The surface this binder covers is a mostly helical patch of the target, with a greasy strip of valine, alanine, isoleucine and methionine edged by many acidic side chains. The target is a DUF4411 family protein from Actinomycetes, and the binder is a 90-residue minibinder that lays two helices across the patch. Every structure and every outcome below comes from a prediction model, and no experiment has tested any of them.

Target sequence: MYLIDANAFIEASRHYYSFNLAPRYWSWLYEQSVAGTVGSIKAVYDEIADGDDDLSAWVRDNTPEEFWLEEDDDSVAAIIDLATWATGPTRQFTQAAIDEFMASADLRLVAQARALGATVITREVPNAESKKRVKLPDAAAAVGVSCVQPFQAYERLGLRFA

Starting binder sequence: MAKFKFRKVLERAEELIEEWREDPNPSTAKVVLIALKFILKHIPKEMDDEGDEDEDLERLYNSLKRELRRIERFLKREERRERRRRRRRR

A model of the two together, with the target as the first chain:
């Protein structure tokens, strides 16, 4: 199973797979949502669904309730484990970076992926030297969660345009 | 322990509270705060059920509420200490 982050949704609609030019991406994503092979979390839904654009309408109208995973005992325990890692002595993140990470959908997405044994779809790249930002793949690695780039995940899941 | 459904979260919170008591520090306190806020948000939801007469949940809530107040006071003292340290640096 794969979990998709908010940026991957937004970039898909705005830059790579506009609804007019690549409707196959959105019908394929609908198929994945029904099959349970791609999902996301409630925090990502809340970030996207408030908007007034085609993407906001699509997530409201074309995703089953099960696509937007809710927190449970395992995922919140993973949030606490990630918070412990971010505040611990290993990486020495700035306080501003820690505070931003604690409030983020990224934290919650990685925690959910750990609880499920899922892979996170993200365009972020790791940076072991970053102190001013907690990078999603670095947080994922700290709890044994795999990350993949969007087009690699989509190819693995059989997205084809021709 | 009590019949609280988020048992792993509760275990982590209890371990972190004990760690903080043995070695008070802002990093541990901030993680405890996250765990306590989640737990205290959810216990009343379990007590709102008509069949819930578990005095253990009420005792747990009151105990953790006291811990939350201790953590918040500690963090306020540490914030004042950090402000004084920053003023003395060049």
């Amino acid at each position: 199973m794969y979990l998709i982050d908010a940026n991957a949704f937004i970039e898909a609609s705005r830059h790579y797979y506009s609804f007019n030019l690549a409707p196959r991406y959105w019908s394929w994503l609908y198929e994945q949502s029904v099959a349970g092979t791609v999902g996301s979390i409630k925090a990502v839904y809340d970030e996207i669904a408030d908007g007034d654009d085609d993407l906001s309408a699509w997530v409201r109208d074309n995703t089953p309730e099960e696509f937007w995973l809710e927190e449970d005992d395992d995922s919140v325990a993973a949030i606490i484990d990630l918070a412990t890692w971010a505040t611990g002595p290993t990486r020495q993140f700035t306080q501003a970076a820690i505070d931003e990470f604690m409030a983020s959908a990224d934290l919650r997405l990685v925690a959910q992926a750990r609880a499920l044994g899922a892979t996170v779809i993200t365009r972020e790249v790791p940076n072991a030297e970053s102190k001013k930002r907690v990078k999603l793949p670095d947080a994922a690695a700290a709890v044994g969660v795999s990350c993949v780039q969007p087009f690699q995940a989509y190819e693995r899941l059989g997205l084809r345009f021709a | 322990m009590a019949k609280f459904k988020f048992r792993k979260v509760l275990e982590r919170a209890e371990e972190l509270i004990e760690e903080w008591r043995e070695d008070p520090n802002p990093s541990t306190a901030k993680v405890v705060l996250i765990a306590l806020k989640f737990i205290l948000k959810h216990i009343p939801k379990e007590m709102d059920d008509e069949g819930d007469e578990d005095e253990d949940l009420e005792r747990l809530y009151n105990s953790l509420k006291r811990e939350l107040r201790r953590i918040e006071r500690f963090l306020k003292r540490e914030e004042r200490r950090e402000r004084r340290r920053r003023r003395r640096r060049r």

In the starting model, binder helix 1 runs along the acidic edge. The backbones of R7, K8 and V9 hydrogen-bond to target D73, K8 also forms a salt bridge with target D74, and R12 forms one with target D81. Helix 2 covers the greasier part: V31 touches target A83, I34 touches M102, A35 touches I80 and F38 touches V76. S27 and K30 add polar contacts to target T87 and Q95. This design is the first incumbent, and each step below is compared with the incumbent of the moment.

Step 1 makes one change, F6Y, in the loop before helix 1, and it is predicted to be neutral. F6 rests against target D72 and D73, and Y6 does the same. Tyrosine keeps the aromatic ring, which probably explains why so little changes. The incumbent stays.

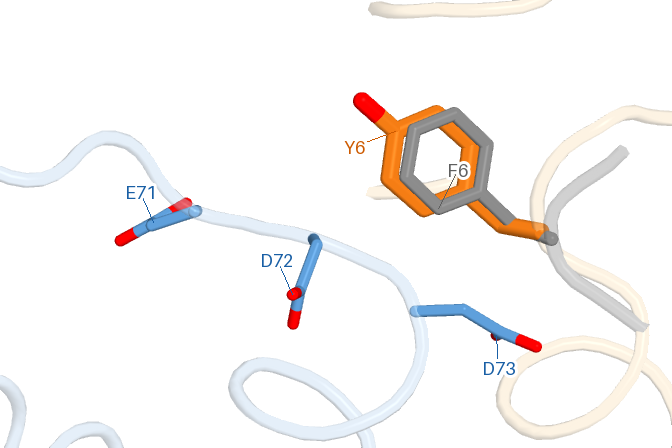
Close-up of F6Y, with the old side chain in gray, the new one in orange and target residues E71, D72 and D73 in blue. Each close-up shows one of several predicted models, with close polar atoms joined by dashes; the text goes by what most predictions agree on, which may be fewer bonds.

Step 2 combines K8H, V9F and K30Y, and the trio is predicted to bind far worse. In the incumbent, K8 and V9 hold target D73 and K30 hydrogen-bonds to target Q95. With the changes, the model no longer settles on a reliable placement, so there are no new contacts to compare. Two lysines facing an acidic surface are lost at once, which may contribute, but the blame cannot be divided. The incumbent stays.

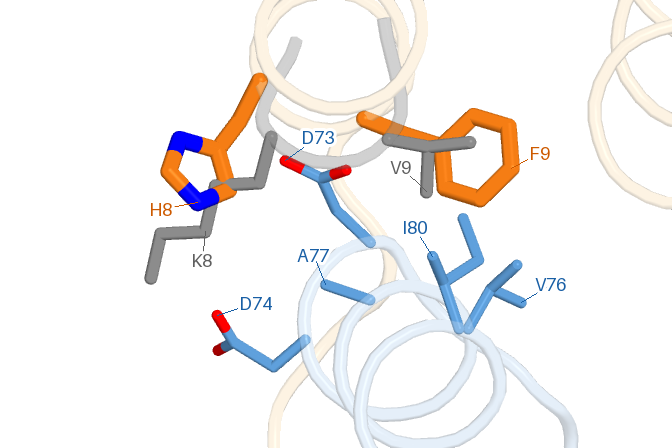
K8H and V9F, laid onto the earlier design's pose, near target residues D73, D74, V76, A77 and I80.

Step 3 pairs V9L with S27D, and the modelled interaction gets much weaker. L9 keeps its backbone hydrogen bond to target D73 and reaches V76 and I80. At the other end, S27 had hydrogen-bonded to the backbone of target T87, while D27 is left with only a marginal contact there. R7 and R12 also lose contacts. A negative charge may suit this acidic target poorly, though the pair does not show which change does the harm. The incumbent stays.

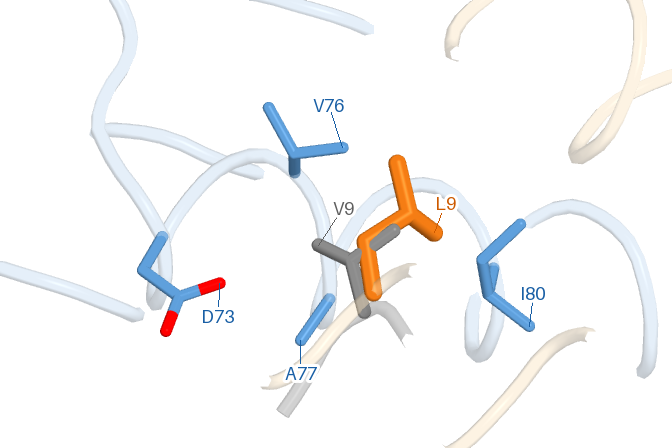
Close-up of V9L with target residues D73, V76, A77 and I80.

Step 4 makes V9T and R12L together, and is predicted to diminish binding. T9 gains side-chain hydrogen bonds to target D73 and still touches V76. L12, however, keeps only the contact with target A77, giving up I80 and the salt bridge to D81. An uncharged leucine cannot replace that charge pairing, a likely part of the cost, although V9T may share in it. The incumbent stays.

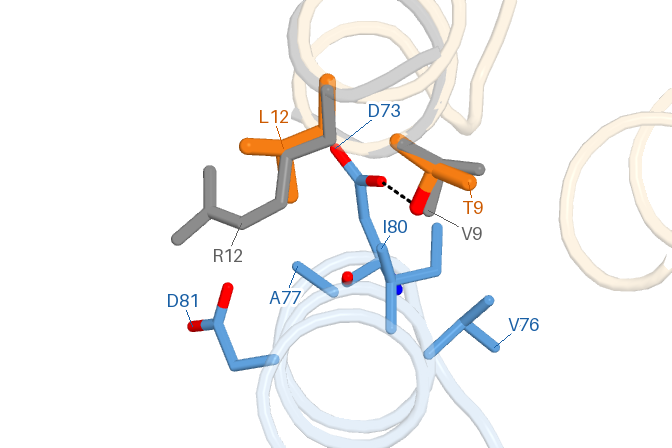
Close-up of V9T and R12L with target residues D73, V76, A77, I80 and D81.

Step 5 is K8R alone, and it is predicted to be deleterious. That may surprise, because R8 keeps the positive charge, the backbone hydrogen bond to target D73 and the salt bridge to D74, and even adds a contact with A77. The visible loss is at the neighboring R12, which no longer touches target A77 or packs against D81. The larger arginine may crowd it. The incumbent stays.

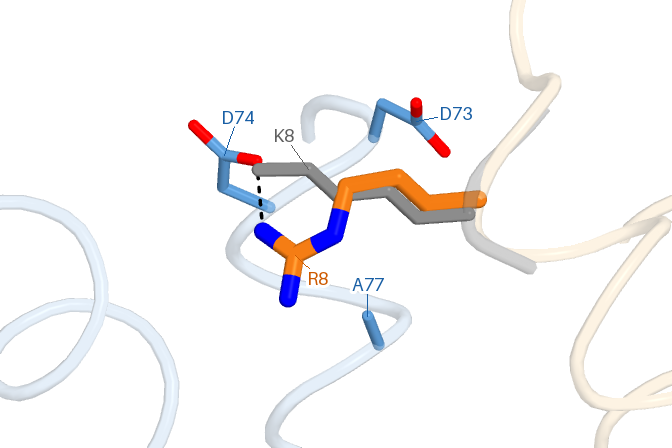
Close-up of K8R with target residues D73, D74 and A77.

Step 6 is R12Q alone, and this design is predicted to bind worse. Q12 still touches target A77 and I80, and it hydrogen-bonds to D81 and to the backbone of A77. What disappears is the salt bridge to D81. Since glutamine is polar but uncharged, the result suggests that charge matters here beyond hydrogen bonding. The incumbent stays.

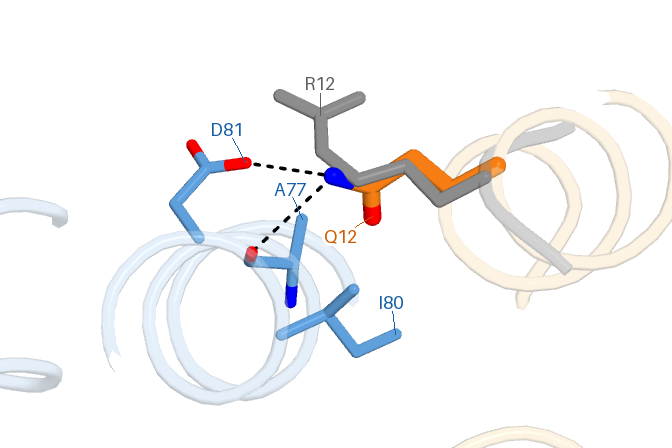
Close-up of R12Q with target residues A77, I80 and D81.

Step 7 is R7K, a change predicted to be tolerated, with no real difference in binding. The residue's listed contact is a backbone hydrogen bond to target D73, and K7 keeps it. Both side chains are positive, so a small effect is unsurprising. The incumbent stays.

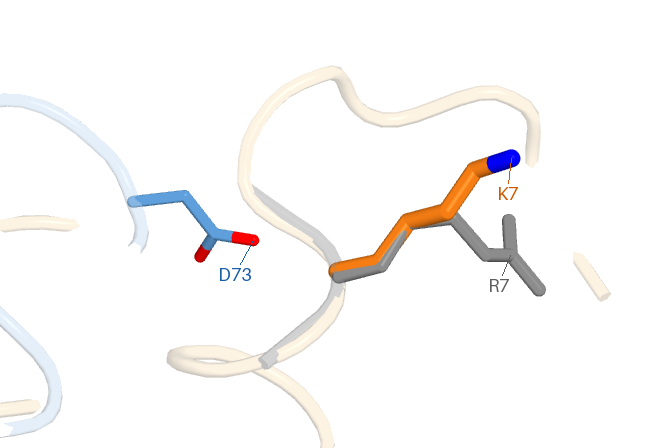
Close-up of R7K with target residue D73.

Step 8 is K5E, in the loop before helix 1, and it is predicted to boost binding. Position 5 lies at the fringe, scarcely reaching target D73 before or after. Elsewhere, F38 gains contacts with target D72 and D73, while F6 loses its own to the same two residues and I34 loses M102. Charge alone would argue against a glutamate near these aspartates, and the contacts do not explain the gain. The design with E5 becomes the incumbent.

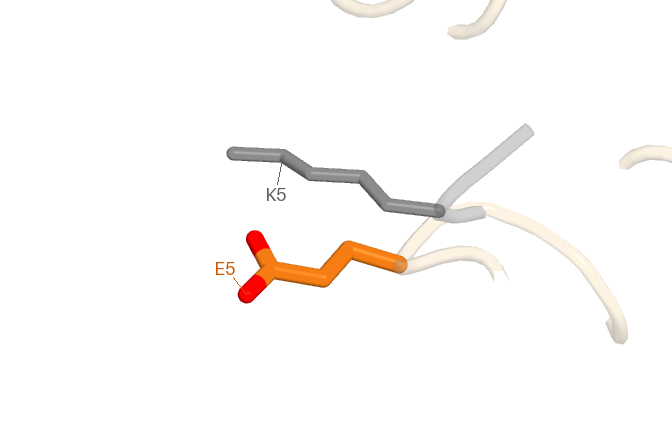
Close-up of K5E, where no target residue is near enough to be drawn.

Step 9 changes three residues, E5I, F6L and F38Y, and is predicted to be severely damaging. In the incumbent, F38 lies against target D72, D73 and V76, while E5 and F6 only graze D73. The model finds no dependable placement for the variant, so its contacts cannot be read. The trio removes the new glutamate and an aromatic ring together, and nothing here separates their effects. The incumbent stays.

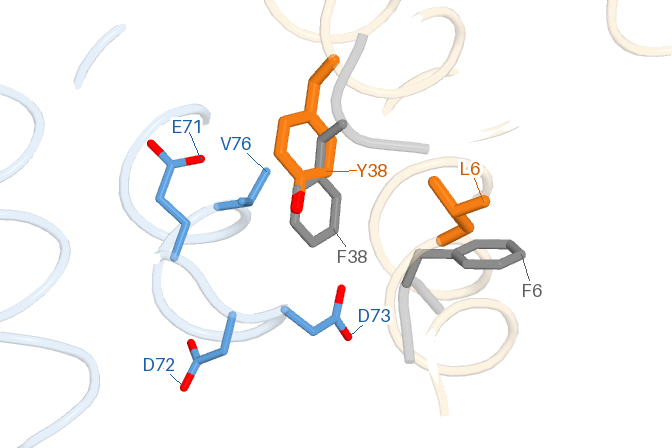
Close-up of F6L and F38Y with target residues E71, D72, D73 and V76.

Step 10 is V9P by itself, and binding is predicted to stay about the same. P9 gives up the backbone hydrogen bond to target D73 and the contact with I80, but still covers D73, V76 and A77. F6 moves onto D72, D73 and V76, while S27, K30 and V31 each lose a contact. Proline is often accepted in the first turn of a helix, where this residue sits, which may be why the swap does little harm. The incumbent stays.

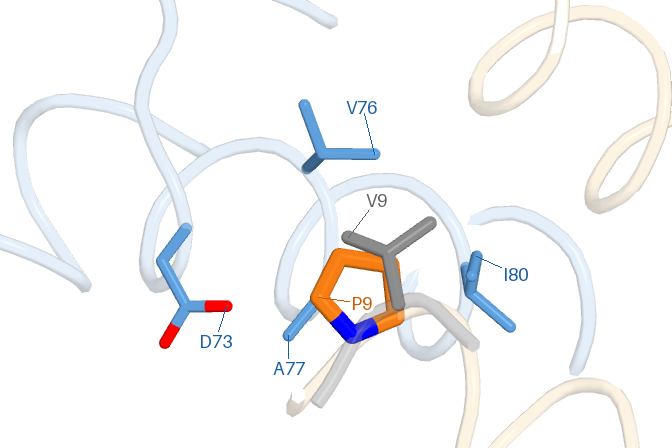
Close-up of V9P with target residues D73, V76, A77 and I80.

Step 11 brings V9A, R12K and I34L together, and the modelled interaction gets far weaker. The binder shifts on the target. A9 is left with a faint contact to I80, where V9 had covered D73, V76, A77 and I80. K12 keeps its salt bridge to D81, and L34 still touches I79. R7 and K8 lose their backbone hydrogen bonds to D73. Alanine's small side chain offers less to bury, a possible factor, but the three changes are not separated. The incumbent stays.

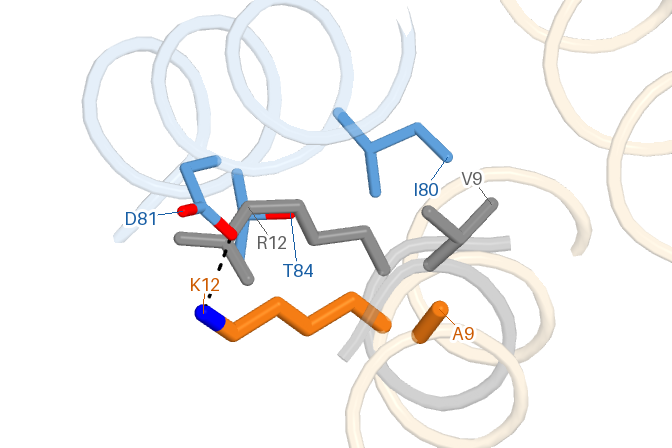
R12K and V9A, with the old binder laid onto the new pose, near target residues I80, D81 and T84.

Step 12 pairs R12K with S27N, and is predicted to be advantageous. K12 reproduces what R12 did, touching target A77 and I80 and pairing with D81. N27 stays against T87 and adds a hydrogen bond to Q95. Asparagine's longer polar side chain may help it reach that partner, but the pair was not split, so neither change can claim the gain. Both are carried forward in the new incumbent.

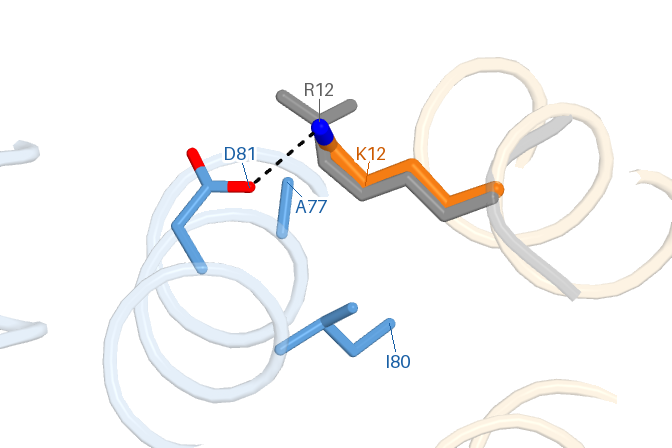
Close-up of R12K with target residues A77, I80 and D81.

Step 13 combines E5D, A35L and F38Y, and the result is predicted to bind far worse. A35 touches target I80 in the incumbent, and F38 covers D72, D73 and V76. Again the model gives no trustworthy placement. Leucine is much bulkier than alanine and may not fit at position 35, but that remains a guess in a set of three. The incumbent stays.

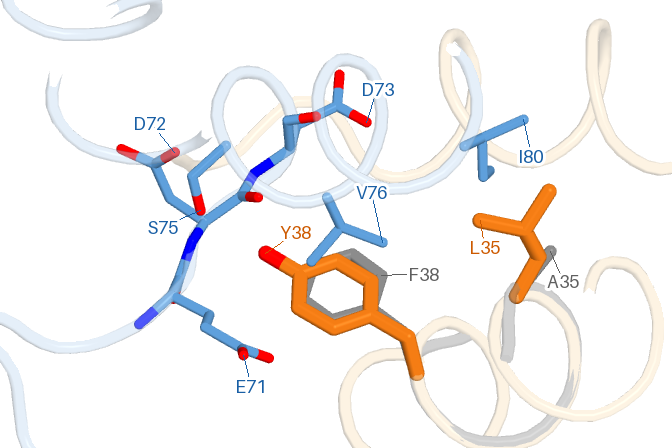
A35L and F38Y, laid onto the earlier design's pose, near target residues E71, D72, D73, S75, V76 and I80.

Step 14 makes R7E, L16D and I34V, and is predicted to weaken binding greatly. R7 had its backbone bond to target D73, L16 hardly met I80, and I34 lay on I79. No reliable pose emerges for the variant. Two new acids on a binder facing an acidic surface are a plausible problem, though no single change can be blamed. The incumbent stays.

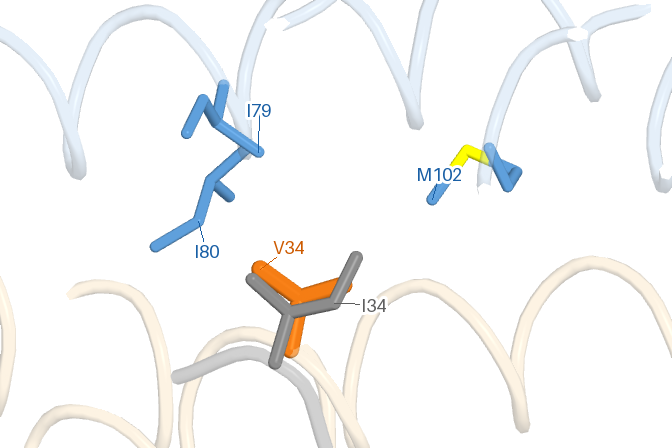
Close-up of I34V with target residues I79, I80 and M102.

Step 15 joins V9P, P26V and F38T, and is predicted to be beneficial. P9 again loses the backbone hydrogen bond to target D73 but keeps D73, V76 and A77 covered. V26 grazes Q95, where P26 had no steady contact. T38 keeps V76 and releases D72 and D73, which F6 now covers along with V76. The smaller threonine may make room for F6, yet F6 made the same move with V9P alone, so credit stays with the set. All three changes are carried forward.

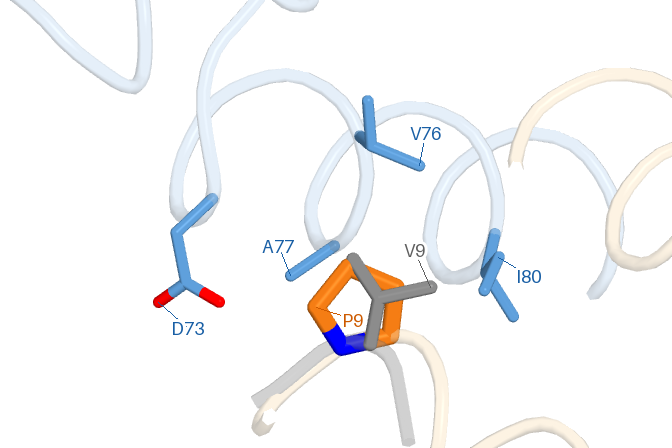
Close-up of V9P beside target residues D73, V76, A77 and I80, in the set with P26V and F38T.

The best design overall is this one, carrying K5E, V9P, R12K, P26V, S27N and F38T, and it is predicted to bind far better than the starting binder.

Final binder sequence: MAKFEFRKPLEKAEELIEEWREDPNVNTAKVVLIALKTILKHIPKEMDDEGDEDEDLERLYNSLKRELRRIERFLKREERRERRRRRRRR

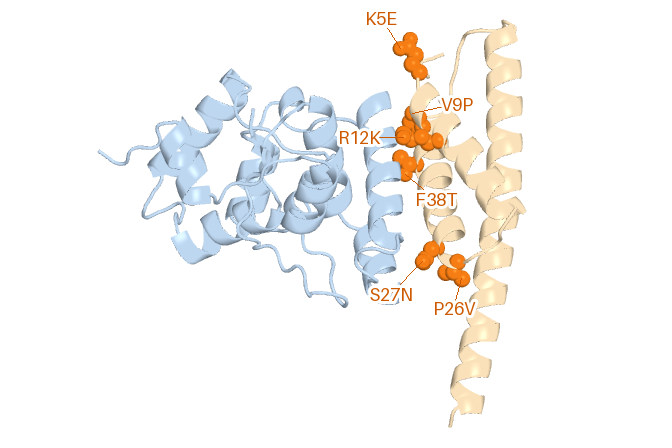
The whole final complex, with the target in pale blue, the binder in pale orange and the side chains that differ from the start as orange spheres.

For this target, the predictions favor a binder that answers acid with base and grease with modest grease. On helix 1, position 12 wants a positive charge for target D81: glutamine alone is predicted to be worse, and lysine appears in the best design. Position 8 favors lysine, since even arginine is predicted to cost binding. Position 7 accepts arginine or lysine. Position 9 works as valine or proline, while threonine, leucine, phenylalanine and alanine appear only in sets that fare worse, so their own effects are unsettled. At position 6, either phenylalanine or tyrosine serves.

On helix 2, position 27 suits a small, uncharged polar side chain near target T87 and Q95, and K30 pairs with Q95 and D99 in the final model. V31, I34 and A35 cover the greasy strip, and the sets that alter I34 or A35 all fare far worse. Position 38 can hold threonine, at least alongside V9P and P26V.

The things to avoid, with due doubt, are uncharged residues at position 12 and new acids placed against the acidic edge. Glutamate at position 5 is the caution against applying that rule blindly: it sits at the fringe and is predicted to help, for reasons the contacts do not reveal.